Side-chain replacements in a nanobody against ribosomal RNA small subunit methyltransferase G

The starting design is a nanobody modelled against a largely helical surface of ribosomal RNA small subunit methyltransferase G from Borreliaceae. The structures and binding effects described here are all computed, not measured.

Target: MISDIEFALSEHNFQFAYKDLQKINLYIKRILLLNTRFNLISNSNSNFNSILNLHVIDSLLGLSTVKEINPSEVLDVGSGAGFPGIILAIFDSSRKYYLLERSKKKSTFLKMIKLELDLENVKILEYEIEKEKKKYEFITIRAFRNMNEYALILKNLLKGGGLIMAYKGKFDRINLEVNQIKNLFSKIEVKSLNSKLRVDRNLVLLYR

Starting nanobody: EVQLVESGGGLVQAGGSLRLSCVASGIISSRHSMAWYRQPPGNERDWVATIGKSGSVYADSVKGRFTVSRDNAKNTLYLQMNSLEPEDTATYYCWDVSRQIWGQGTLVTVSS

In silico complex, binder last:
Amino acid sequence: MISDIEFALSEHNFQFAYKDLQKINLYIKRILLLNTRFNLISNSNSNFNSILNLHVIDSLLGLSTVKEINPSEVLDVGSGAGFPGIILAIFDSSRKYYLLERSKKKSTFLKMIKLELDLENVKILEYEIEKEKKKYEFITIRAFRNMNEYALILKNLLKGGGLIMAYKGKFDRINLEVNQIKNLFSKIEVKSLNSKLRVDRNLVLLYR
Amino acid sequence: EVQLVESGGGLVQAGGSLRLSCVASGIISSRHSMAWYRQPPGNERDWVATIGKSGSVYADSVKGRFTVSRDNAKNTLYLQMNSLEPEDTATYYCWDVSRQIWGQGTLVTVSS
């Protein structure tokens, strides 16, 4: 458990403290224990190694981009079980993370995790995105939906010079989606996220 | 080597109240997150409430009826259970989040 987390982080050259390993271990165990109650992840992927590699490591692949842009705060939209928002907040404890999740079940789970992991830098927002009035420098989203479905709404929540970081899969589909939204943004950048466990992971950066 | 011992369970009529206690053999402070879970007969262990540094959160099924609290001077976690229902029948477990240890449980039976 702890050793599996340490090994996976080391294989991807992530820096970590022992307290980070402890928080990740607890977080995965809570997901496994409570998944049927809260509908956090698919049952086919409801095991320790799948959560670690498909969700935890995947979330961390965006951390360097957050640090490079260096926003004062980050909004994670549709946080679900907390990916990427909780994971980023664990490894980036000096930065404020807002986790927007309209589902009462999932937001209750996130509130529990915030308390259990003592995440002072996390705030859970339990409402629909359309009700959000605050503007952000940096917005994260990890969803299987076409970016066309959310790009305009999220753009309207960006400060000038801000960006959306979308976790995406295959490059072919990204190119098709980018073509549908390219005129909404001043710049679109695709960053490859090669990992030992999966290919075809990319970050799409949508600059206002 | 910290141990958690729950007590206060028993048989109670629907609508009644019970207060569960969980005594730790080590120090419990405001910095330790603690939780209550329950396991109904023949079912999975289910989350009830968590108390942490900055507050408490409750499962919807118990919100407004149950209150989690702690007395750090006595190294004790409490669960005040009011307006008990037959569906609250379960073995109740104390959980020390930081140490990742379970108590042995205390049985609560709510009869109609």

Numbering is sequential along each chain, not an antibody scheme. The nanobody's framework supplies much of the contact: Tyr37 hydrogen-bonds to target Arg30, Asp46 forms a salt bridge with target Arg37, and Trp47 rests on target Leu34, Phe38, Thr108 and Met112. CDR1 and CDR2 lie near target Leu115, while CDR3 reaches target Leu26, Lys29 and Arg30. Each trial changes the binder's parent sequence, meaning the best design so far.

1. The first trial puts tryptophan in place of Val57 (CDR2) and tyrosine in place of Val97 (CDR3). Val57 sits against target Lys111, Met112 and Leu115, and Val97 against target Leu26 and Glu116. Predicted affinity is far lower, and no reliable binding arrangement emerges. One or both rings may be too big for the space a valine fills.

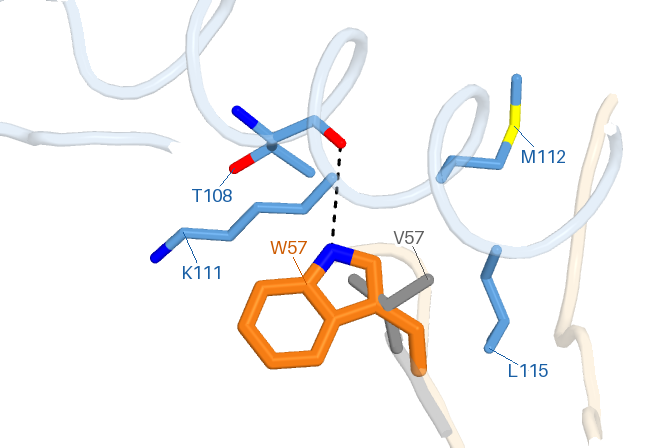
Tryptophan in place of Val57 near target Thr108, Lys111, Met112 and Leu115, with the old side chain gray, the new one orange and target residues blue. Throughout, dashed lines are the polar contacts of just the one model drawn; the text follows the consensus of the predictions, so the two can differ.

2. Threonine goes in place of Ser54, a CDR2 residue that only grazes target Leu115. The design scores level with the parent sequence. Threonine makes the same marginal contact, so its extra methyl group seems to add little.

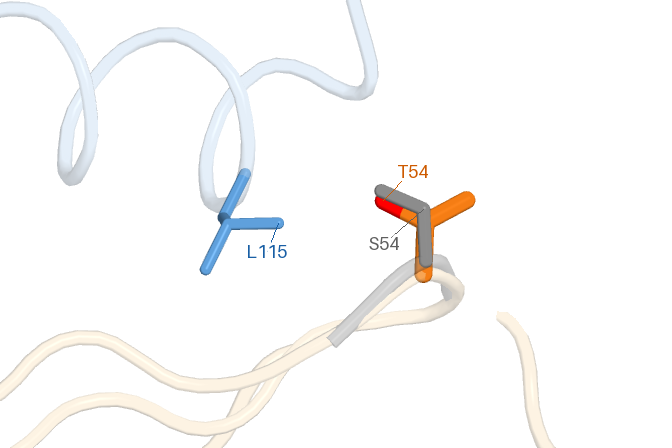
Threonine in place of Ser54, beside target Leu115.

3. CDR2 takes phenylalanine in place of Thr50, which touches and hydrogen-bonds to target Glu116, and leucine in place of Ser56, which brushes target Leu115. The pair is predicted to weaken binding greatly. The complex cannot be modelled with confidence. Forcing a nonpolar ring against a carboxylate is a plausible cause, though leucine may share the blame.

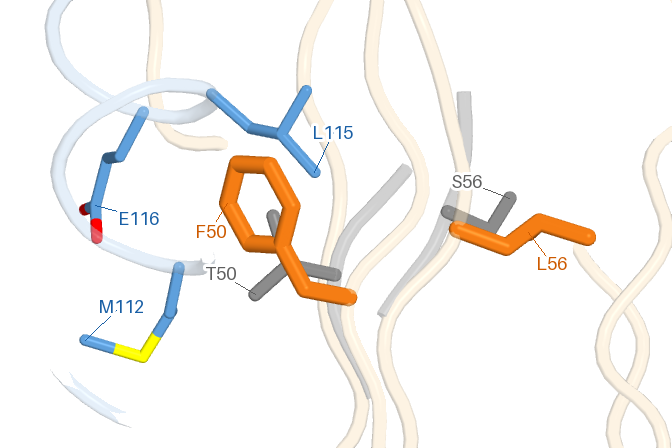
Phenylalanine in place of Thr50 and leucine in place of Ser56, with target Met112, Leu115 and Glu116.

4. Next is arginine in place of Ser98, a CDR3 residue with no lasting target contact. Predicted affinity is essentially unchanged. The longer, charged side chain finds no steady partner either.

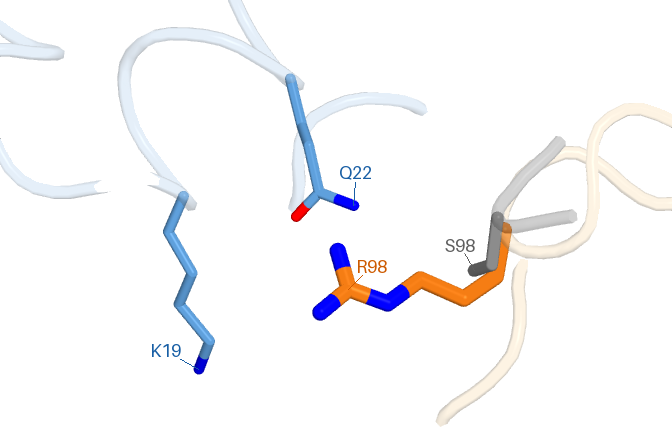
Arginine in place of Ser98, with target Lys19 and Gln22.

5. With methionine in place of Gly55, a CDR2 position that skims target Leu115 gains a side chain. The result scores about the same as the parent sequence. Methionine does settle against Leu115, and binder Tyr37 takes over from Thr50 in hydrogen-bonding to target Glu116. Any packing gain may be offset by losing glycine's backbone freedom.

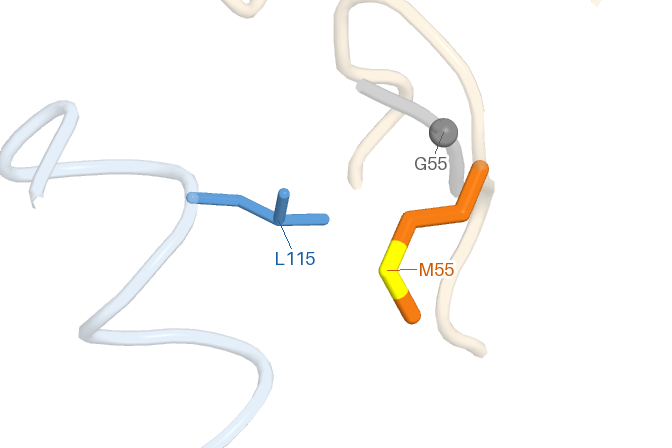
Methionine in place of Gly55, beside target Leu115.

6. This trial pairs valine in place of Ser33 (CDR1) with serine in place of Lys53 (CDR2). Ser33 hydrogen-bonds to the backbone of target Leu115, and Lys53 forms a salt bridge with target Glu120. The design is predicted to bind more weakly. Valine lies against target Leu115 and Glu116, while the new serine has no steady contact. Nonpolar packing apparently does not repay the lost polar interactions.

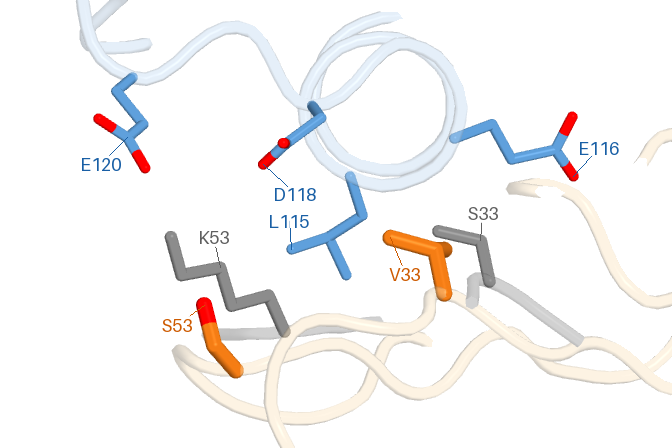
Valine in place of Ser33 and serine in place of Lys53, with target Leu115, Glu116, Asp118 and Glu120.

7. Tyrosine in place of Ala59, a CDR2 residue hardly reaching target Arg37, comes with arginine in place of the uninvolved Ser98. The design scores above the parent sequence, and both replacements are carried forward. Tyr59 packs against target Phe38, and binder Lys63 no longer sits close to the like-charged target Lys104. Arg98 still has no partner and was neutral alone, so the new aromatic contact is the likelier source of the gain.

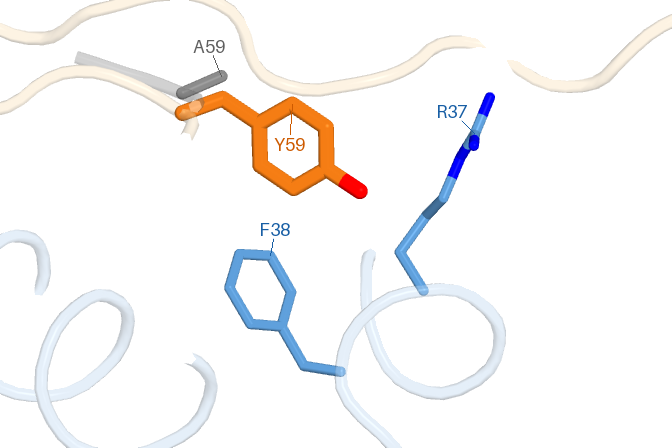
Tyrosine in place of Ala59, with target Arg37 and Phe38.

8. Threonine goes in place of Val97, which lies against target Glu116. This is predicted to strengthen binding, and the design becomes the parent sequence. Threonine keeps that contact, and the backbone of binder Trp47 gains a hydrogen bond to target Arg37. A side chain of valine's shape but with a hydroxyl probably suits the neighbouring carboxylate better.

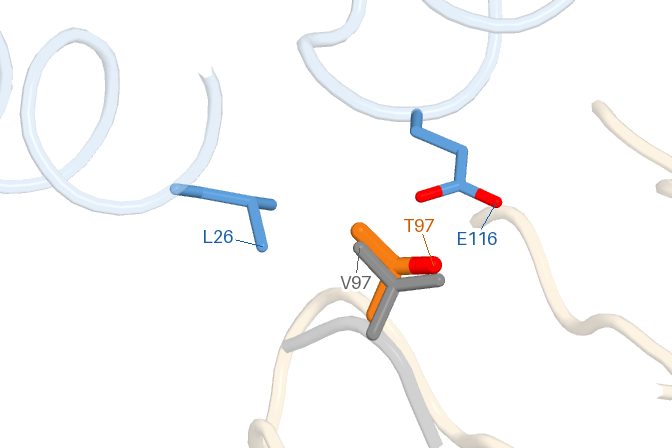
Threonine in place of Val97, with target Leu26 and Glu116.

9. The replacement here is glutamate in place of Gln100, a CDR3 residue that in the current parent only brushes target Gln22 and Leu26. Predicted affinity is lower. Salt bridges form from Glu100 to target Lys29 and from binder Asp60 to target Lys104. However, binder Tyr37 loses its packing on target Arg30 and its hydrogen bond to target Glu116, and binder Ser33 lets go of target Leu115. The new charge pairs may come at the cost of the central fit.

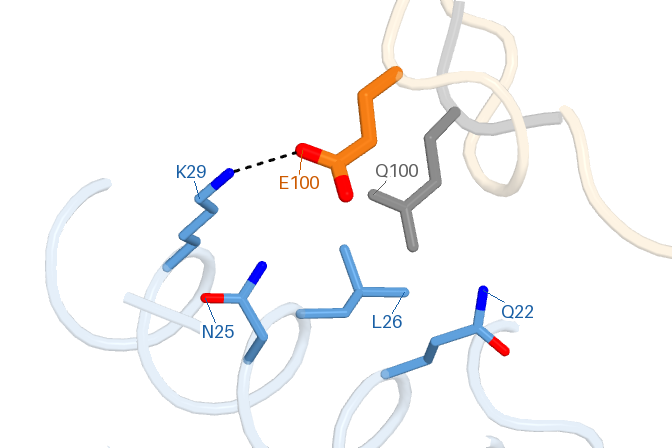
Glutamate in place of Gln100, with target Gln22, Asn25, Leu26 and Lys29.

10. Lysine in place of Ser54, on the fringe of target Leu115, accompanies tyrosine in place of Trp95, the CDR3 residue resting on target Arg30. Together they are expected to hurt. Lysine stays marginal, while tyrosine keeps the Arg30 packing and adds a hydrogen bond to it. Binder Ser33 and Tyr37 lose their hydrogen bonds to target Leu115 and Glu116, respectively. The smaller ring may fill the site less well, though its effect is not isolated.

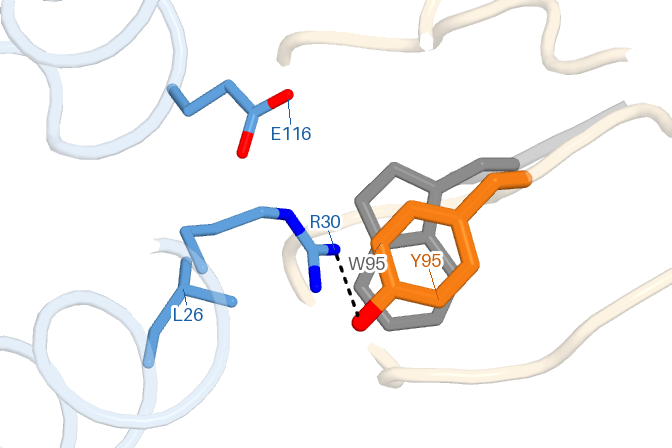
Tyrosine in place of Trp95, with target Leu26, Arg30 and Glu116.

11. CDR3 receives phenylalanine in place of Trp95 and isoleucine in place of Thr97, which contact target Arg30 and Glu116, respectively. The design scores far below the parent sequence. Both new residues touch Arg30, and isoleucine also touches Glu116, but binder Tyr37 loses its hold on both. This greasier pair may disrupt the polar network around those charged residues.

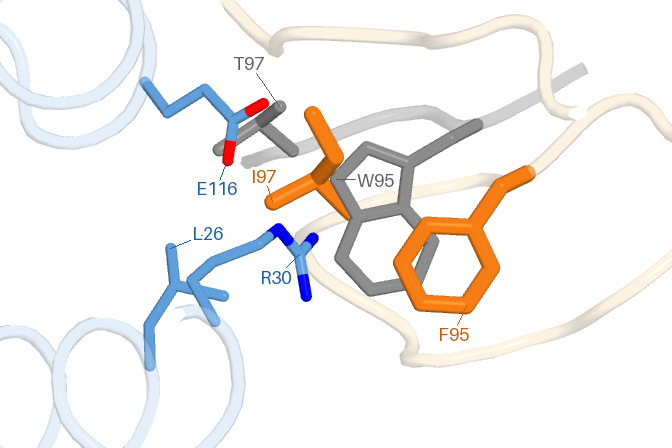
Isoleucine in place of Thr97 and phenylalanine in place of Trp95, with target Leu26, Arg30 and Glu116.

12. This trial has glutamate in place of Tyr59, which now packs on target Arg37 and Phe38, and lysine in place of Thr97, next to target Glu116. It is predicted to bind more weakly. Both charges find partners, Glu59 with Arg37 and Lys97 with target Asp118, but the Phe38 contact disappears. Exposed salt bridges compete with water and may be worth less than the packing given up.

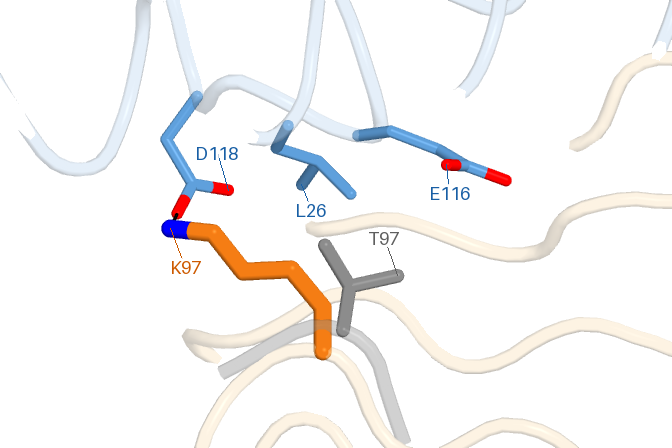
Lysine in place of Thr97, with target Leu26, Glu116 and Asp118.

13. Glutamate in place of Tyr59, the ring on target Arg37 and Phe38, is now combined with asparagine in place of Ala35, a CDR1 residue just reaching target Glu116. Predicted affinity is much lower. Glu59 again trades Phe38 for a salt bridge with Arg37. Asn35 hydrogen-bonds to Glu116, but binder Tyr37 and Thr50 stop doing so, and binder Ser33 loses its bond to target Leu115. Asparagine may displace existing partners, compounding the loss of the ring.

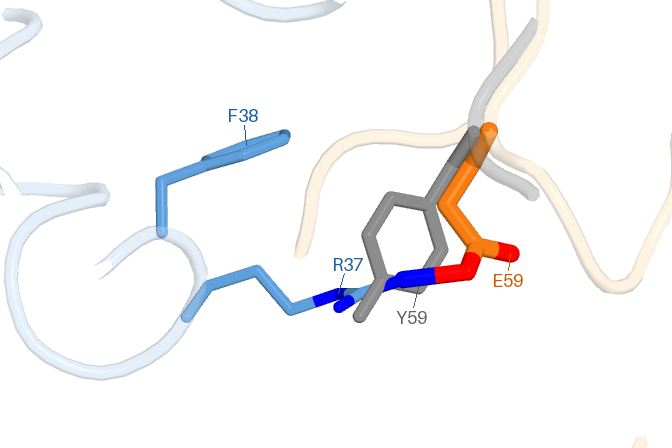
Glutamate in place of Tyr59, with target Arg37 and Phe38.

14. Methionine goes in place of Ser56, at the edge of target Leu115, and arginine in place of Trp95, which leans on target Arg30. The combination is expected to hurt binding. Methionine adds no real contact, Arg95 puts a positive charge beside Arg30, and binder Tyr37 parts from that residue. Repulsion and lost aromatic packing are the likely costs.

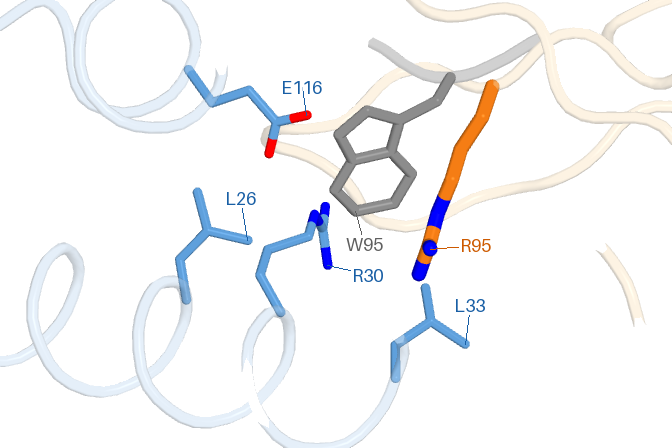
Arginine in place of Trp95, with target Leu26, Arg30, Leu33 and Glu116.

15. Threonine is tried in place of both His32, a CDR1 residue without steady target contact, and Ser56, which grazes target Leu115. Predicted affinity is higher, and both replacements join the parent sequence. Neither threonine makes a new contact. Binder Trp95 gains a hydrogen bond to target Glu116 as Tyr37 loses its own, and binder Ser33 and Thr50 give up interactions with Leu115. These contacts do not clearly explain the gain.

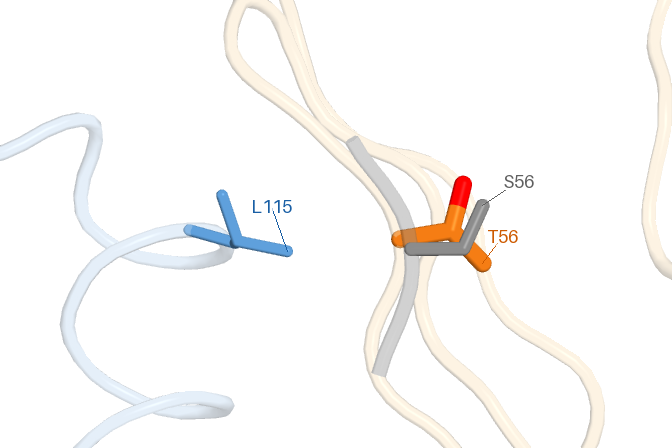
Threonine in place of Ser56, beside target Leu115.

16. Glutamate in place of Lys53 reverses a charge that now lightly touches target Asp118 and Glu120. The design scores below the parent sequence. Glu53 sits near Glu120, so repulsion is the probable cause. Binder Ser33 and Tyr37 regain their hydrogen bonds, but binder Trp95 loses its bond to target Glu116 and Val57 leaves target Leu115.

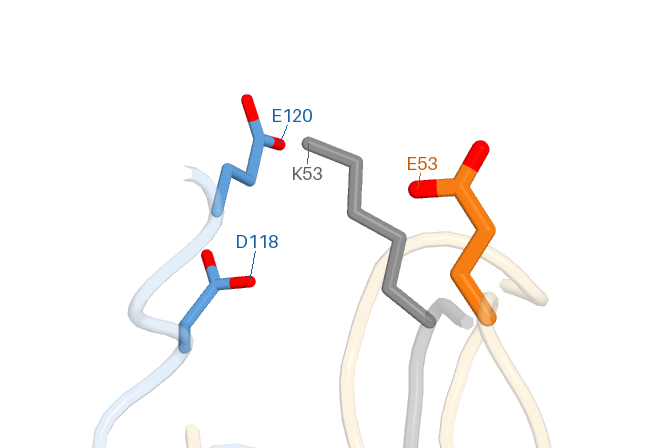
Glutamate in place of Lys53, with target Asp118 and Glu120.

17. Arginine in place of Tyr58, a CDR2 residue skimming target Thr108, comes with leucine in place of Trp95, which packs on target Leu26 and Arg30 and hydrogen-bonds to target Glu116. The design is predicted to bind far more weakly. Arg58 remains peripheral, leucine scarcely reaches Arg30, and binder Tyr37 also loses its grip there. Leucine lacks tryptophan's broad ring and hydrogen-bond donor, which probably matters, although Arg58 could contribute.

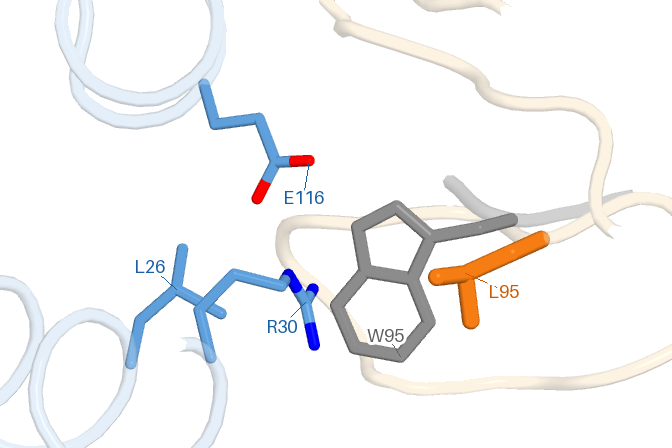
Leucine in place of Trp95, with target Leu26, Arg30 and Glu116.

The best design overall comes from trial 15 and carries Thr32, Thr56, Tyr59, Thr97 and Arg98. Its predicted affinity is far higher than that of the start, and its interface is modelled with confidence.

Final nanobody: EVQLVESGGGLVQAGGSLRLSCVASGIISSRTSMAWYRQPPGNERDWVATIGKSGTVYYDSVKGRFTVSRDNAKNTLYLQMNSLEPEDTATYYCWDTRRQIWGQGTLVTVSS

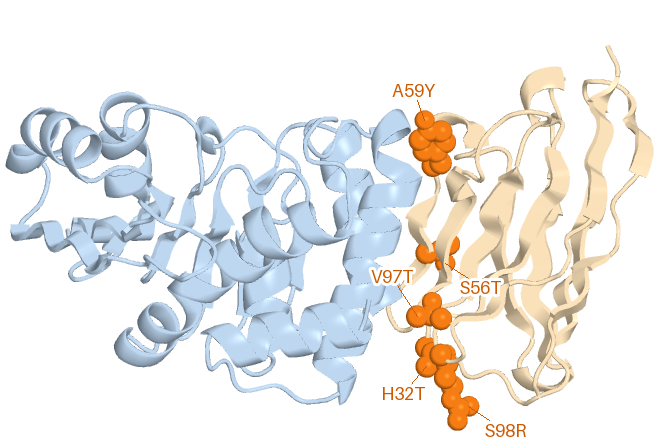
The final complex, with the target pale blue, the binder pale orange and side chains that differ from the start as orange spheres.

For this target, the predictions favor aromatic packing supported by well-placed polar groups. Binder Tyr37 and Trp95 hold target Arg30, with Trp95 also hydrogen-bonding to target Glu116; every design lacking that tryptophan scores lower, though each carries a second replacement. Binder Trp47 covers the patch around target Leu34, Phe38 and Met112, Tyr59 adds a ring against Phe38, and Asp46 pairs with target Arg37. Compact side chains appear to suit binder positions 50, 57 and 97, with threonine preferred to valine at 97.

The predictions argue against bulky rings at those compact positions, a positive charge beside target Arg30, and a negative one at binder position 53 near target Glu120. They also discourage new salt bridges that come at the expense of packing on target Arg30 or Phe38.